# Side-chain replacements in a minibinder for a Saccharospirillum DUF2383 protein

The target is a DUF2383 domain-containing protein from Saccharospirillum, and the sequence used here may represent just one of its domains.

Target sequence: MSILRDEYGAALAGIHAHGLELIERYQDLIDQEVVSAPTESLLRRAIEARTAMLGRVEAMERARGELPQAGNQERALLKAISDWVQSRVNSEATLVQRLMEAEAQWRSEVNEAADLDWSDDEQDVLSQLVIHSDRFVEELRFLQSSL

The site is helical. One stretch of the target presents Gln73, Glu74, Leu77, Ala80, Ile81, Trp84, Val85 and Arg88, flanked by Ala10, His18, Arg98, Glu101, Gln105 and Glu109. Facing it is a three-helix binder of 71 residues.

Starting binder: MSESERFRIAVESLTESINRYAAGELSDEEFDRVISEHEAIAARFTNPNYRRILERGLAEIRVEFARFLAE

Backbone model:
Amino acid sequence: MSILRDEYGAALAGIHAHGLELIERYQDLIDQEVVSAPTESLLRRAIEARTAMLGRVEAMERARGELPQAGNQERALLKAISDWVQSRVNSEATLVQRLMEAEAQWRSEVNEAADLDWSDDEQDVLSQLVIHSDRFVEELRFLQSSL
Amino acid sequence: MSESERFRIAVESLTESINRYAAGELSDEEFDRVISEHEAIAARFTNPNYRRILERGLAEIRVEFARFLAE
Repeated sequence: MSILRDEYGAALAGIHAHGLELIERYQDLIDQEVVSAPTESLLRRAIEARTAMLGRVEAMERARGELPQAGNQERALLKAISDWVQSRVNSEATLVQRLMEAEAQWRSEVNEAADLDWSDDEQDVLSQLVIHSDRFVEELRFLQSSL
Repeated sequence: MSESERFRIAVESLTESINRYAAGELSDEEFDRVISEHEAIAARFTNPNYRRILERGLAEIRVEFARFLAE
């Protein structure tokens, strides 16, 4: 019986690429100056936290012998979709709603991956990703109630 | 041509089509056809990573396309 390494690697690559695209999206919103100071502060904290957590995901990929080339092209596609979505946003309230939707999609991807038979240490990393995303979404929801 | 090269070309073609559609350079019908063509391309890959990336991306594109058409 062979181990399904492609499935685990594919999940990690997807989580990693989507997480990086979201970081780039948040940084772009800051650079474009289209968000209020409270939203910018939240995005900067999310970028810092996610960057650290994606370092742990990258370590999991390397331990499994995964190469990042497919992730680069996945990021390019996700970036094109993100740019399309952002080009249609015309208010901070709509922007925050879209960020919550994007986070929900990423969180769902992490949860689906967590159904695989990971080691305890690997499962802990995935669980921390979910906790991180949940905290960020809660902060976005609180912010949205103030807009 | 290798699967990796075919994958790169497919991603580049899909990306260009998204940008053209966003710019109003493709009709709704033309973009729908592009999506369908890339769904067929994705199904032909044997590499599961290439298939997953394209199928997931195309699913996201279809959601946004439907939202765009409803506006």

Each step makes one or two replacements in the baseline, the best design so far. All structures here, and every gain, loss or lack of change in affinity, are computed rather than measured.

## Step 1: Gly57 to Tyr

Gly57, in the binder's third helix, only grazes target Leu77 and Ile81. Replacing it with Tyr is expected to reduce affinity greatly, and the variant has no reliable bound pose. The helices probably approach too closely here to admit an aromatic ring.

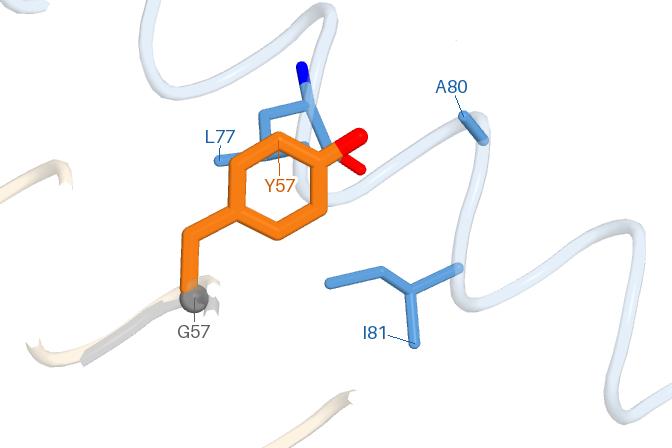
Gly57 to Tyr, overlaid on the baseline pose near target Leu77, Ala80 and Ile81, with the old side chain gray, the new one orange and target residues blue. In every panel, a dashed line is a polar contact in that particular model; the text goes by what most predictions agree on, which may be fewer bonds.

## Step 2: Leu14 to Ile

Leu14, in the binder's first helix, rests against target Leu77. With Ile in its place, predicted affinity is essentially unchanged. Ile14 keeps that contact, although binder Ala22 loses touch with target Trp84. Either aliphatic shape seems adequate, and the baseline retains Leu.

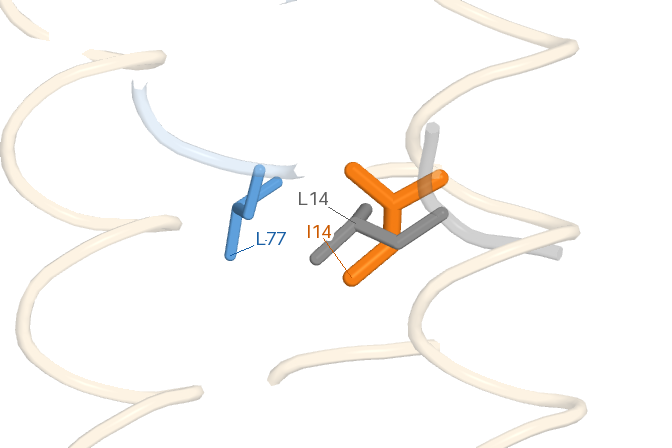
Leu14 to Ile, beside target Leu77.

## Step 3: Arg8 to Met and Phe31 to Ile

Binder Arg8 lies against target Gln73, while Phe31, in the second helix, meets target Trp84. Predicted affinity decreases when they become Met and Ile.

Met8 only brushes Gln73, and Ile31 has no lasting target contact. Binder Phe7 and Thr15 also lose their packing against target Gln73 and Ala80. The shorter Ile may be unable to reach the tryptophan, but the paired replacements prevent a firm attribution.

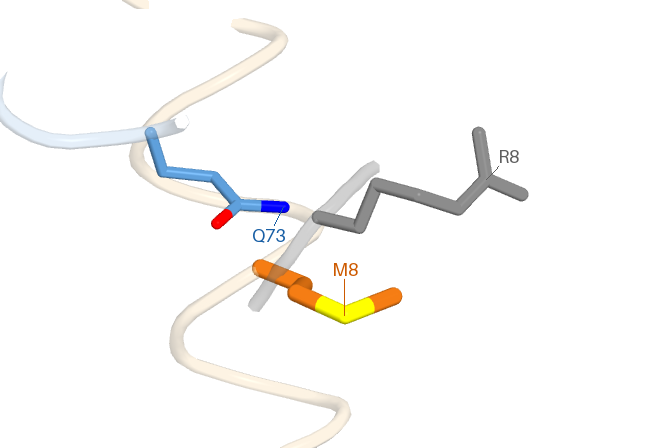
Arg8 to Met, beside target Gln73.

## Step 4: Tyr21 to Arg

Tyr21 is among the first-helix residues gathered around target Trp84. Arg here brings a large decrease in predicted affinity, leaving the binding mode uncertain. Although arginine can stack on tryptophan, a flexible, charged side chain is probably a poor substitute for a ring in this hydrophobic cluster.

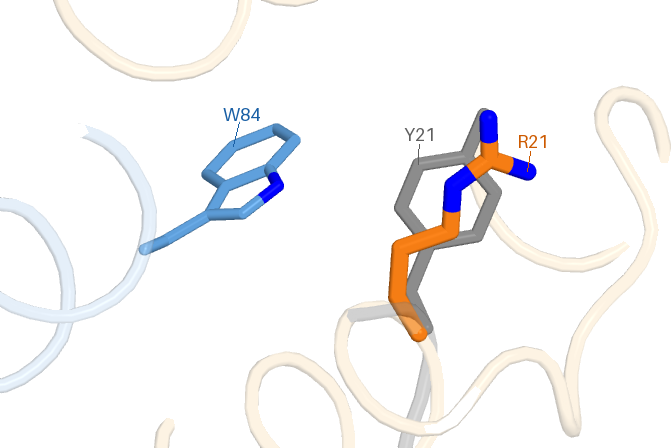
Tyr21 to Arg, overlaid on the baseline pose beside target Trp84.

## Step 5: Ala22 to Asn and Tyr50 to Phe

Binder Ala22 also touches target Trp84, whereas Tyr50, in the third helix, has no consistent target partner. Changing them to Asn and Phe leaves predicted affinity about level, so neither is kept.

Asn22 stays against Trp84 and adds a hydrogen bond to target Ser87, and binder Ile61 now reaches Trp84 too. Phe50 remains out of contact. The new hydrogen bond may simply replace one with water, for little net return.

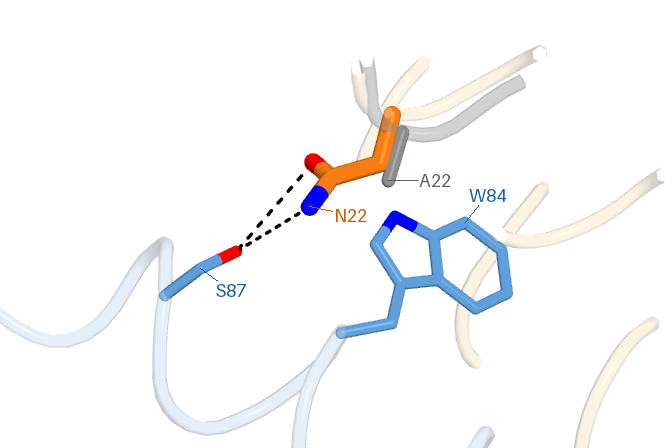
Ala22 to Asn, with target Trp84 and Ser87.

## Step 6: Arg8 to His

Here binder Arg8, which leans on target Gln73, is replaced alone by His. Predicted affinity hardly moves. His8 forms a hydrogen bond to Gln73, so the position appears to need neither the length nor the charge of arginine. The baseline stays as it is.

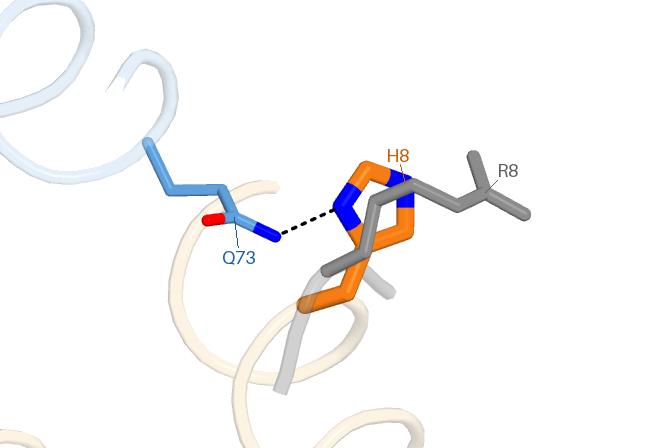
Arg8 to His, beside target Gln73.

## Step 7: Arg8 to Gly

Gly removes the binder side chain that Arg8 lays against target Gln73. The expected effect on affinity is negligible, and Arg stays. Gly8 scarcely reaches Gln73, suggesting that this contact contributes little. That makes Phe31 to Ile the likelier cause of the loss in step 3, although it is never tested alone.

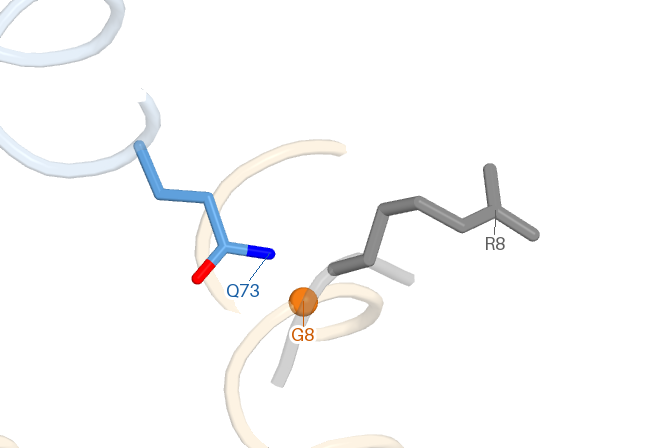
Arg8 to Gly, beside target Gln73.

## Step 8: Phe7 to Ala

The neighbouring binder residue, Phe7, also packs against target Gln73. Trimming it to Ala is expected to reduce affinity sharply. The binder adopts a different pose, with Ala7 lightly touching target Val89. The ring may help set the binder's orientation, either directly or by supporting its own helical bundle.

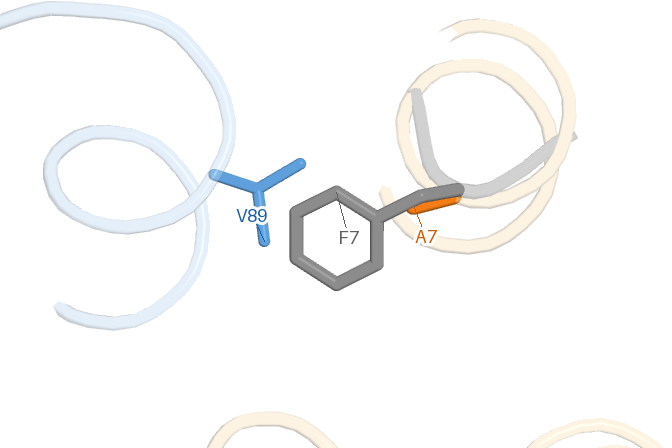
Phe7 to Ala near target Val89, with the earlier binder overlaid on the new pose.

## Step 9: Thr15 to Glu and Gly57 to Ala

Binder Thr15 sits against target Ala80, and Gly57 skims target Leu77 and Ile81. With Glu and Ala at these positions, predicted affinity decreases steeply, and no dependable pose emerges. Glu15 would bring a charge onto a nonpolar surface, while even a methyl group might crowd position 57. Either could be responsible.

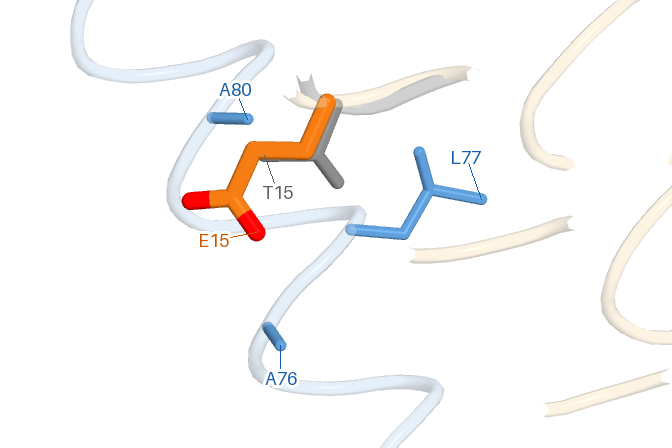
Thr15 to Glu, overlaid on the baseline pose near target Ala76, Leu77 and Ala80.

## Step 10: Arg56 to Ile and Glu64 to Asp

In the binder's third helix, Arg56 packs against target Glu109 and forms a salt bridge with it. Glu64 lies across target Trp84 and Val85 and pairs with Arg88. Introducing Ile56 and Asp64 is expected to reduce affinity severely.

The complex cannot be modelled with confidence. Ile cannot form the salt bridge, and Asp holds its charge nearer the backbone, perhaps too near the hydrophobic patch. Their effects cannot be separated.

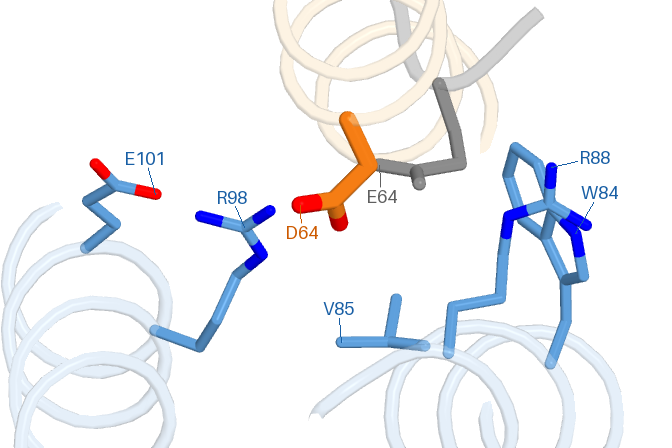
Glu64 to Asp, with target Trp84, Val85, Arg88, Arg98 and Glu101.

## Step 11: Leu14 to Phe and Ile53 to Leu

Binder Leu14 contacts target Leu77, and Ile53 contacts target Glu74. Changing them to Phe and Leu produces a large decrease in predicted affinity.

Both new residues keep those partners, but contacts shift elsewhere. Binder Phe31 leaves target Trp84 as Ile61 reaches it, and the salt bridges from binder Arg52 to target Glu74 and binder Glu64 to target Arg88 disappear. Glu64 instead lies against target Arg98, close to the like-charged Glu101. The altered side-chain shapes may displace the helices enough to spoil distant pairings.

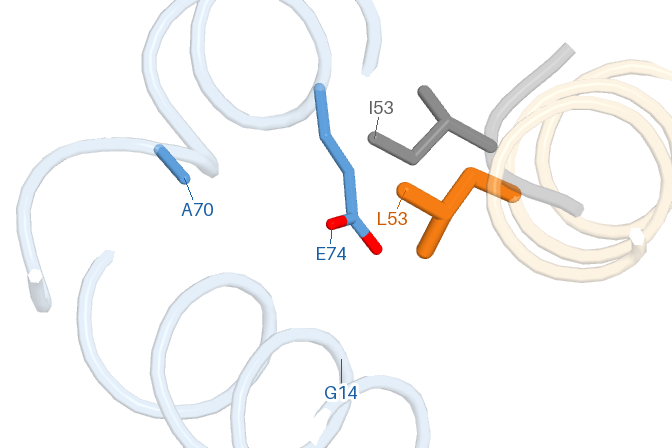
Ile53 to Leu, with target Gly14, Ala70 and Glu74.

## Step 12: Thr15 to Ile and Ile61 to Thr

Binder Thr15 touches target Ala80, and Ile61 touches target Ile81. Exchanging their residue types is expected to enhance affinity, and this variant becomes the baseline.

Ile15 spreads across target Ala76, Leu77 and Ala80, while Thr61 only grazes Ile81 and Trp84. Binder Arg56 gains a hydrogen bond to target His18 but loses its packing against Glu109, and binder Ile18 leaves target Ala80. Better coverage of the nonpolar patch by Ile15 is a plausible explanation, though neither replacement is isolated.

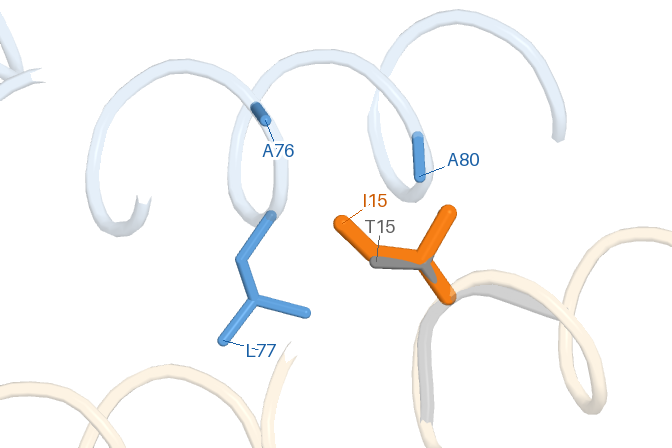
Thr15 to Ile, with target Ala76, Leu77 and Ala80.

## Step 13: Glu64 to Trp and Arg67 to Thr

Binder Glu64 contacts target Trp84, Val85 and Arg88. One turn along, Arg67 lies against the like-charged target Arg98 and forms a salt bridge with Glu101. With Trp64 and Thr67, predicted affinity decreases drastically, and the binder has no well-defined placement. The indole may be too bulky, and Thr gives up the pairing with Glu101; either or both could matter.

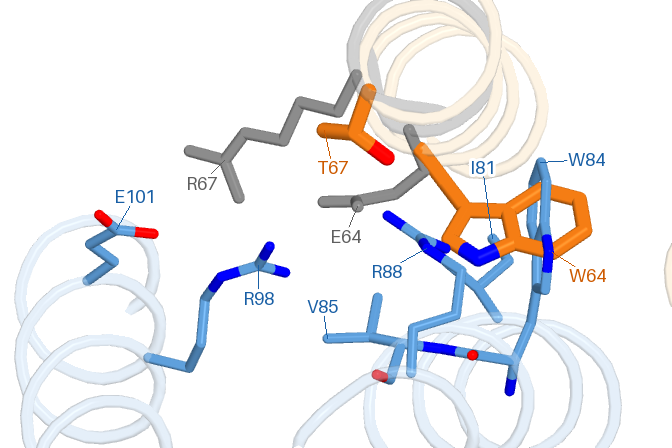
Glu64 to Trp and Arg67 to Thr, overlaid on the baseline pose near target Ile81, Trp84, Val85, Arg88, Arg98 and Glu101.

## Step 14: Ser13 to Thr and Glu64 to Asn

Binder Ser13 has no regular target contact, while Glu64 combines packing against target Trp84 and Val85 with its salt bridge to Arg88. Thr13 and Asn64 together increase predicted affinity, and both are carried forward.

Thr13 stays clear of the target, and Asn64 keeps the packing without the salt bridge. Binder Glu60, Thr61 and Phe68 gain packing against target Ile81, Trp84 and Val85 respectively, while binder Arg52 loses it against target Ala10. A compact, neutral amide may let the third helix settle closer, although Thr13 could contribute indirectly.

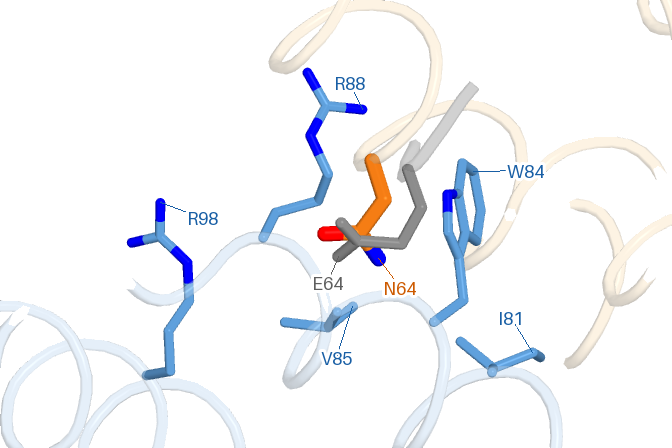
Glu64 to Asn, with target Ile81, Trp84, Val85, Arg88 and Arg98.

## Step 15: Ile18 to Glu and Tyr50 to Asp

Binder Ile18 packs against target Trp84, and Tyr50 makes no steady contact with the target. Making them Glu and Asp is expected to reduce affinity heavily, and no convincing pose remains. Burying a carboxylate beside the tryptophan is probably costly, but losing the ring at position 50 could also disturb the binder's fold.

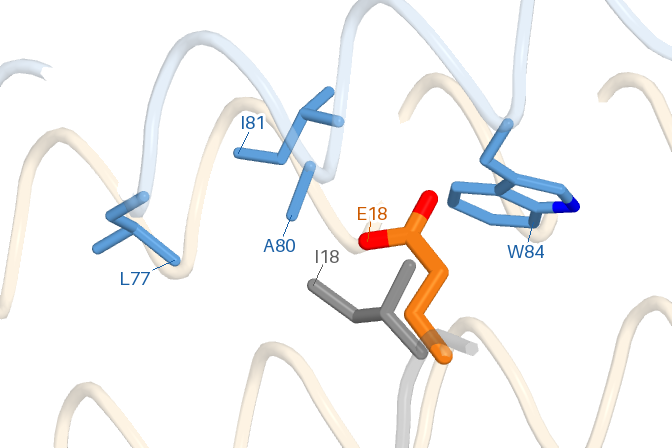
Ile18 to Glu, overlaid on the baseline pose near target Leu77, Ala80, Ile81 and Trp84.

## Step 16: Ile15 to Phe and Arg67 to Asp

Binder Ile15 covers target Ala76, Leu77 and Ala80, and Arg67 pairs with target Glu101 beside Arg98. Replacing them with Phe and Asp causes a major decrease in predicted affinity, with no trustworthy model of the complex. Phe may overfill the space that Ile occupies. Asp, though complementary to Arg98, could be repelled by Glu101.

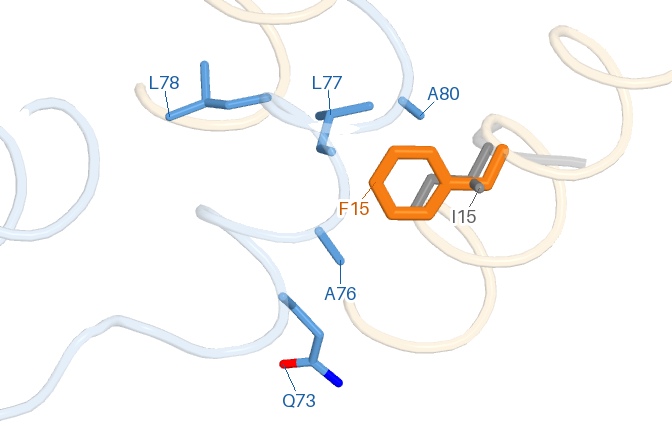
Ile15 to Phe, overlaid on the baseline pose near target Gln73, Ala76, Leu77, Leu78 and Ala80.

## Step 17: Asn19 to Asp and Phe65 to Ile

Binder Asn19 and Phe65 make only glancing contact with target Ala80 and Trp84 respectively. Predicted affinity decreases greatly with Asp19 and Ile65, and the pose becomes uncertain. Such light contacts do not explain the loss. Phe65 might support the binder's core, or the new charge might be poorly tolerated.

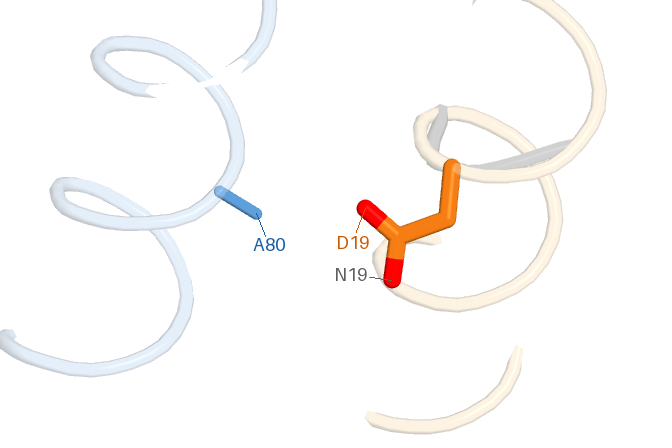
Asn19 to Asp, overlaid on the baseline pose beside target Ala80.

## Step 18: Glu60 to Met

Glu60, in the binder's third helix, lies against target Ile81. Met at this position is expected to enhance affinity, and it enters the baseline.

Met60 reaches target Leu78, Ile81 and Gln105, and binder Arg56 now packs against Leu78 as well. This single replacement can take the credit. Methionine's flexible, nonpolar chain probably fills the space between these residues without the cost of stripping water from a carboxylate.

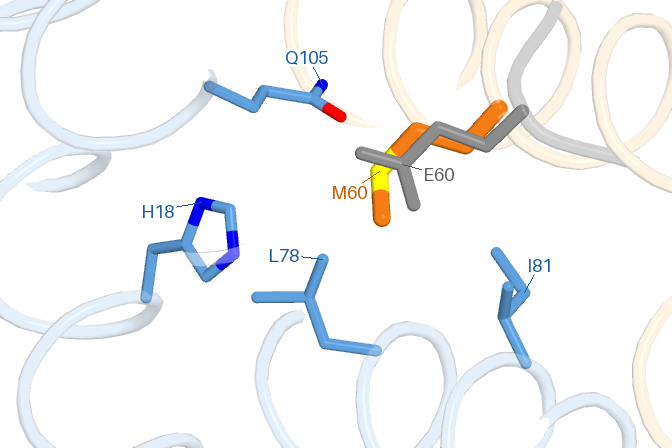
Glu60 to Met, with target His18, Leu78, Ile81 and Gln105.

## Step 19: Met60 to Gln and Asn64 to Glu

Binder Met60 contacts target Leu78, Ile81 and Gln105, while Asn64 rests on target Trp84 and Val85. With Gln60 and Glu64, predicted affinity decreases, so the baseline stands.

Gln60 keeps Ile81 and hydrogen bonds to Gln105 but loses Leu78. Glu64 retains its packing and restores the salt bridge to target Arg88. Binder Arg56 exchanges target Glu74 for Glu112 as a salt-bridge partner and leaves Leu78, and binder Thr61 loses its packing against target Trp84. The new polar interactions apparently fail to compensate for the lost packing.

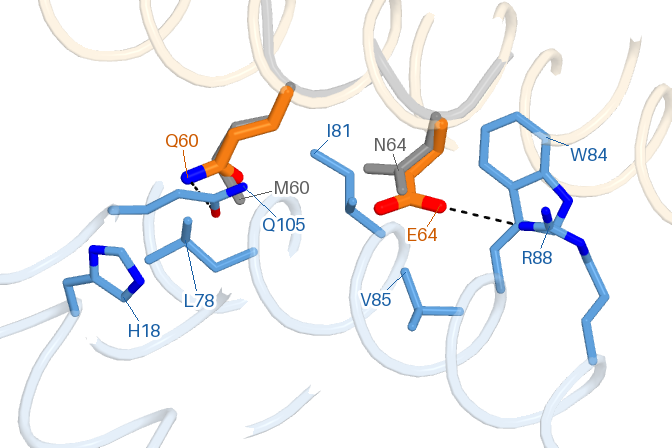
Asn64 to Glu and Met60 to Gln, with target His18, Leu78, Ile81, Trp84, Val85, Arg88 and Gln105.

## The resulting design

The best design is that of step 18, carrying Ser13 to Thr, Thr15 to Ile, Glu60 to Met, Ile61 to Thr and Glu64 to Asn. Its predicted affinity is far higher than that of the starting binder, and its interface is modelled with confidence.

Final binder: MSESERFRIAVETLIESINRYAAGELSDEEFDRVISEHEAIAARFTNPNYRRILERGLAMTRVNFARFLAE

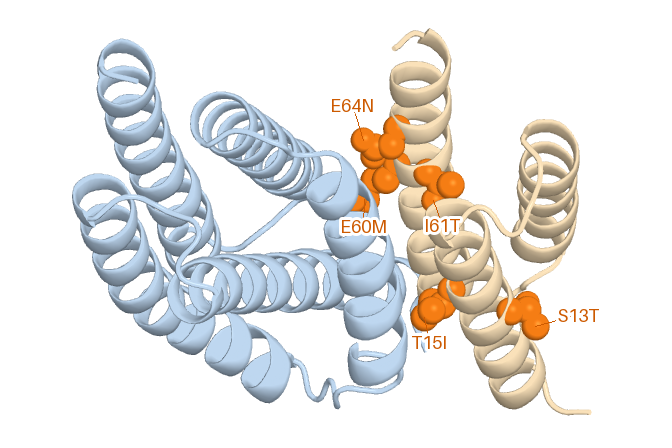
The whole final complex, with the target pale blue, the binder pale orange and side chains that differ from the start as orange spheres.

## What this target wants from a binder

The predictions favor a closely fitted, largely nonpolar face along target Leu77 to Val85. Binder Ile18, Tyr21, Ala22, Phe31, Thr61, Asn64 and Phe68 surround target Trp84. On the binder, they favor aromatic rings at 7, 21 and probably 31, Leu or Ile at 14, and Met at 60. Ile15 with Thr61, and the small, neutral Asn64 with Thr13, are supported as pairs. Position 8 is permissive.

Charged residues sit around the rim of the modelled interface. Binder Arg52 and Arg56 pair with target Glu74, and Arg56 also with Glu109. Binder Arg67 pairs with target Glu101, and binder Glu71 with target Arg88 and Arg98.

The predictions argue against bulk at binder position 57 and charge at 21. Less directly, they disfavor acids at 15 and 18, large rings at 14, 15 and 64, and the loss of Arg56 or Arg67. On this surface, they give little reason to trade close packing for an extra hydrogen bond or salt bridge.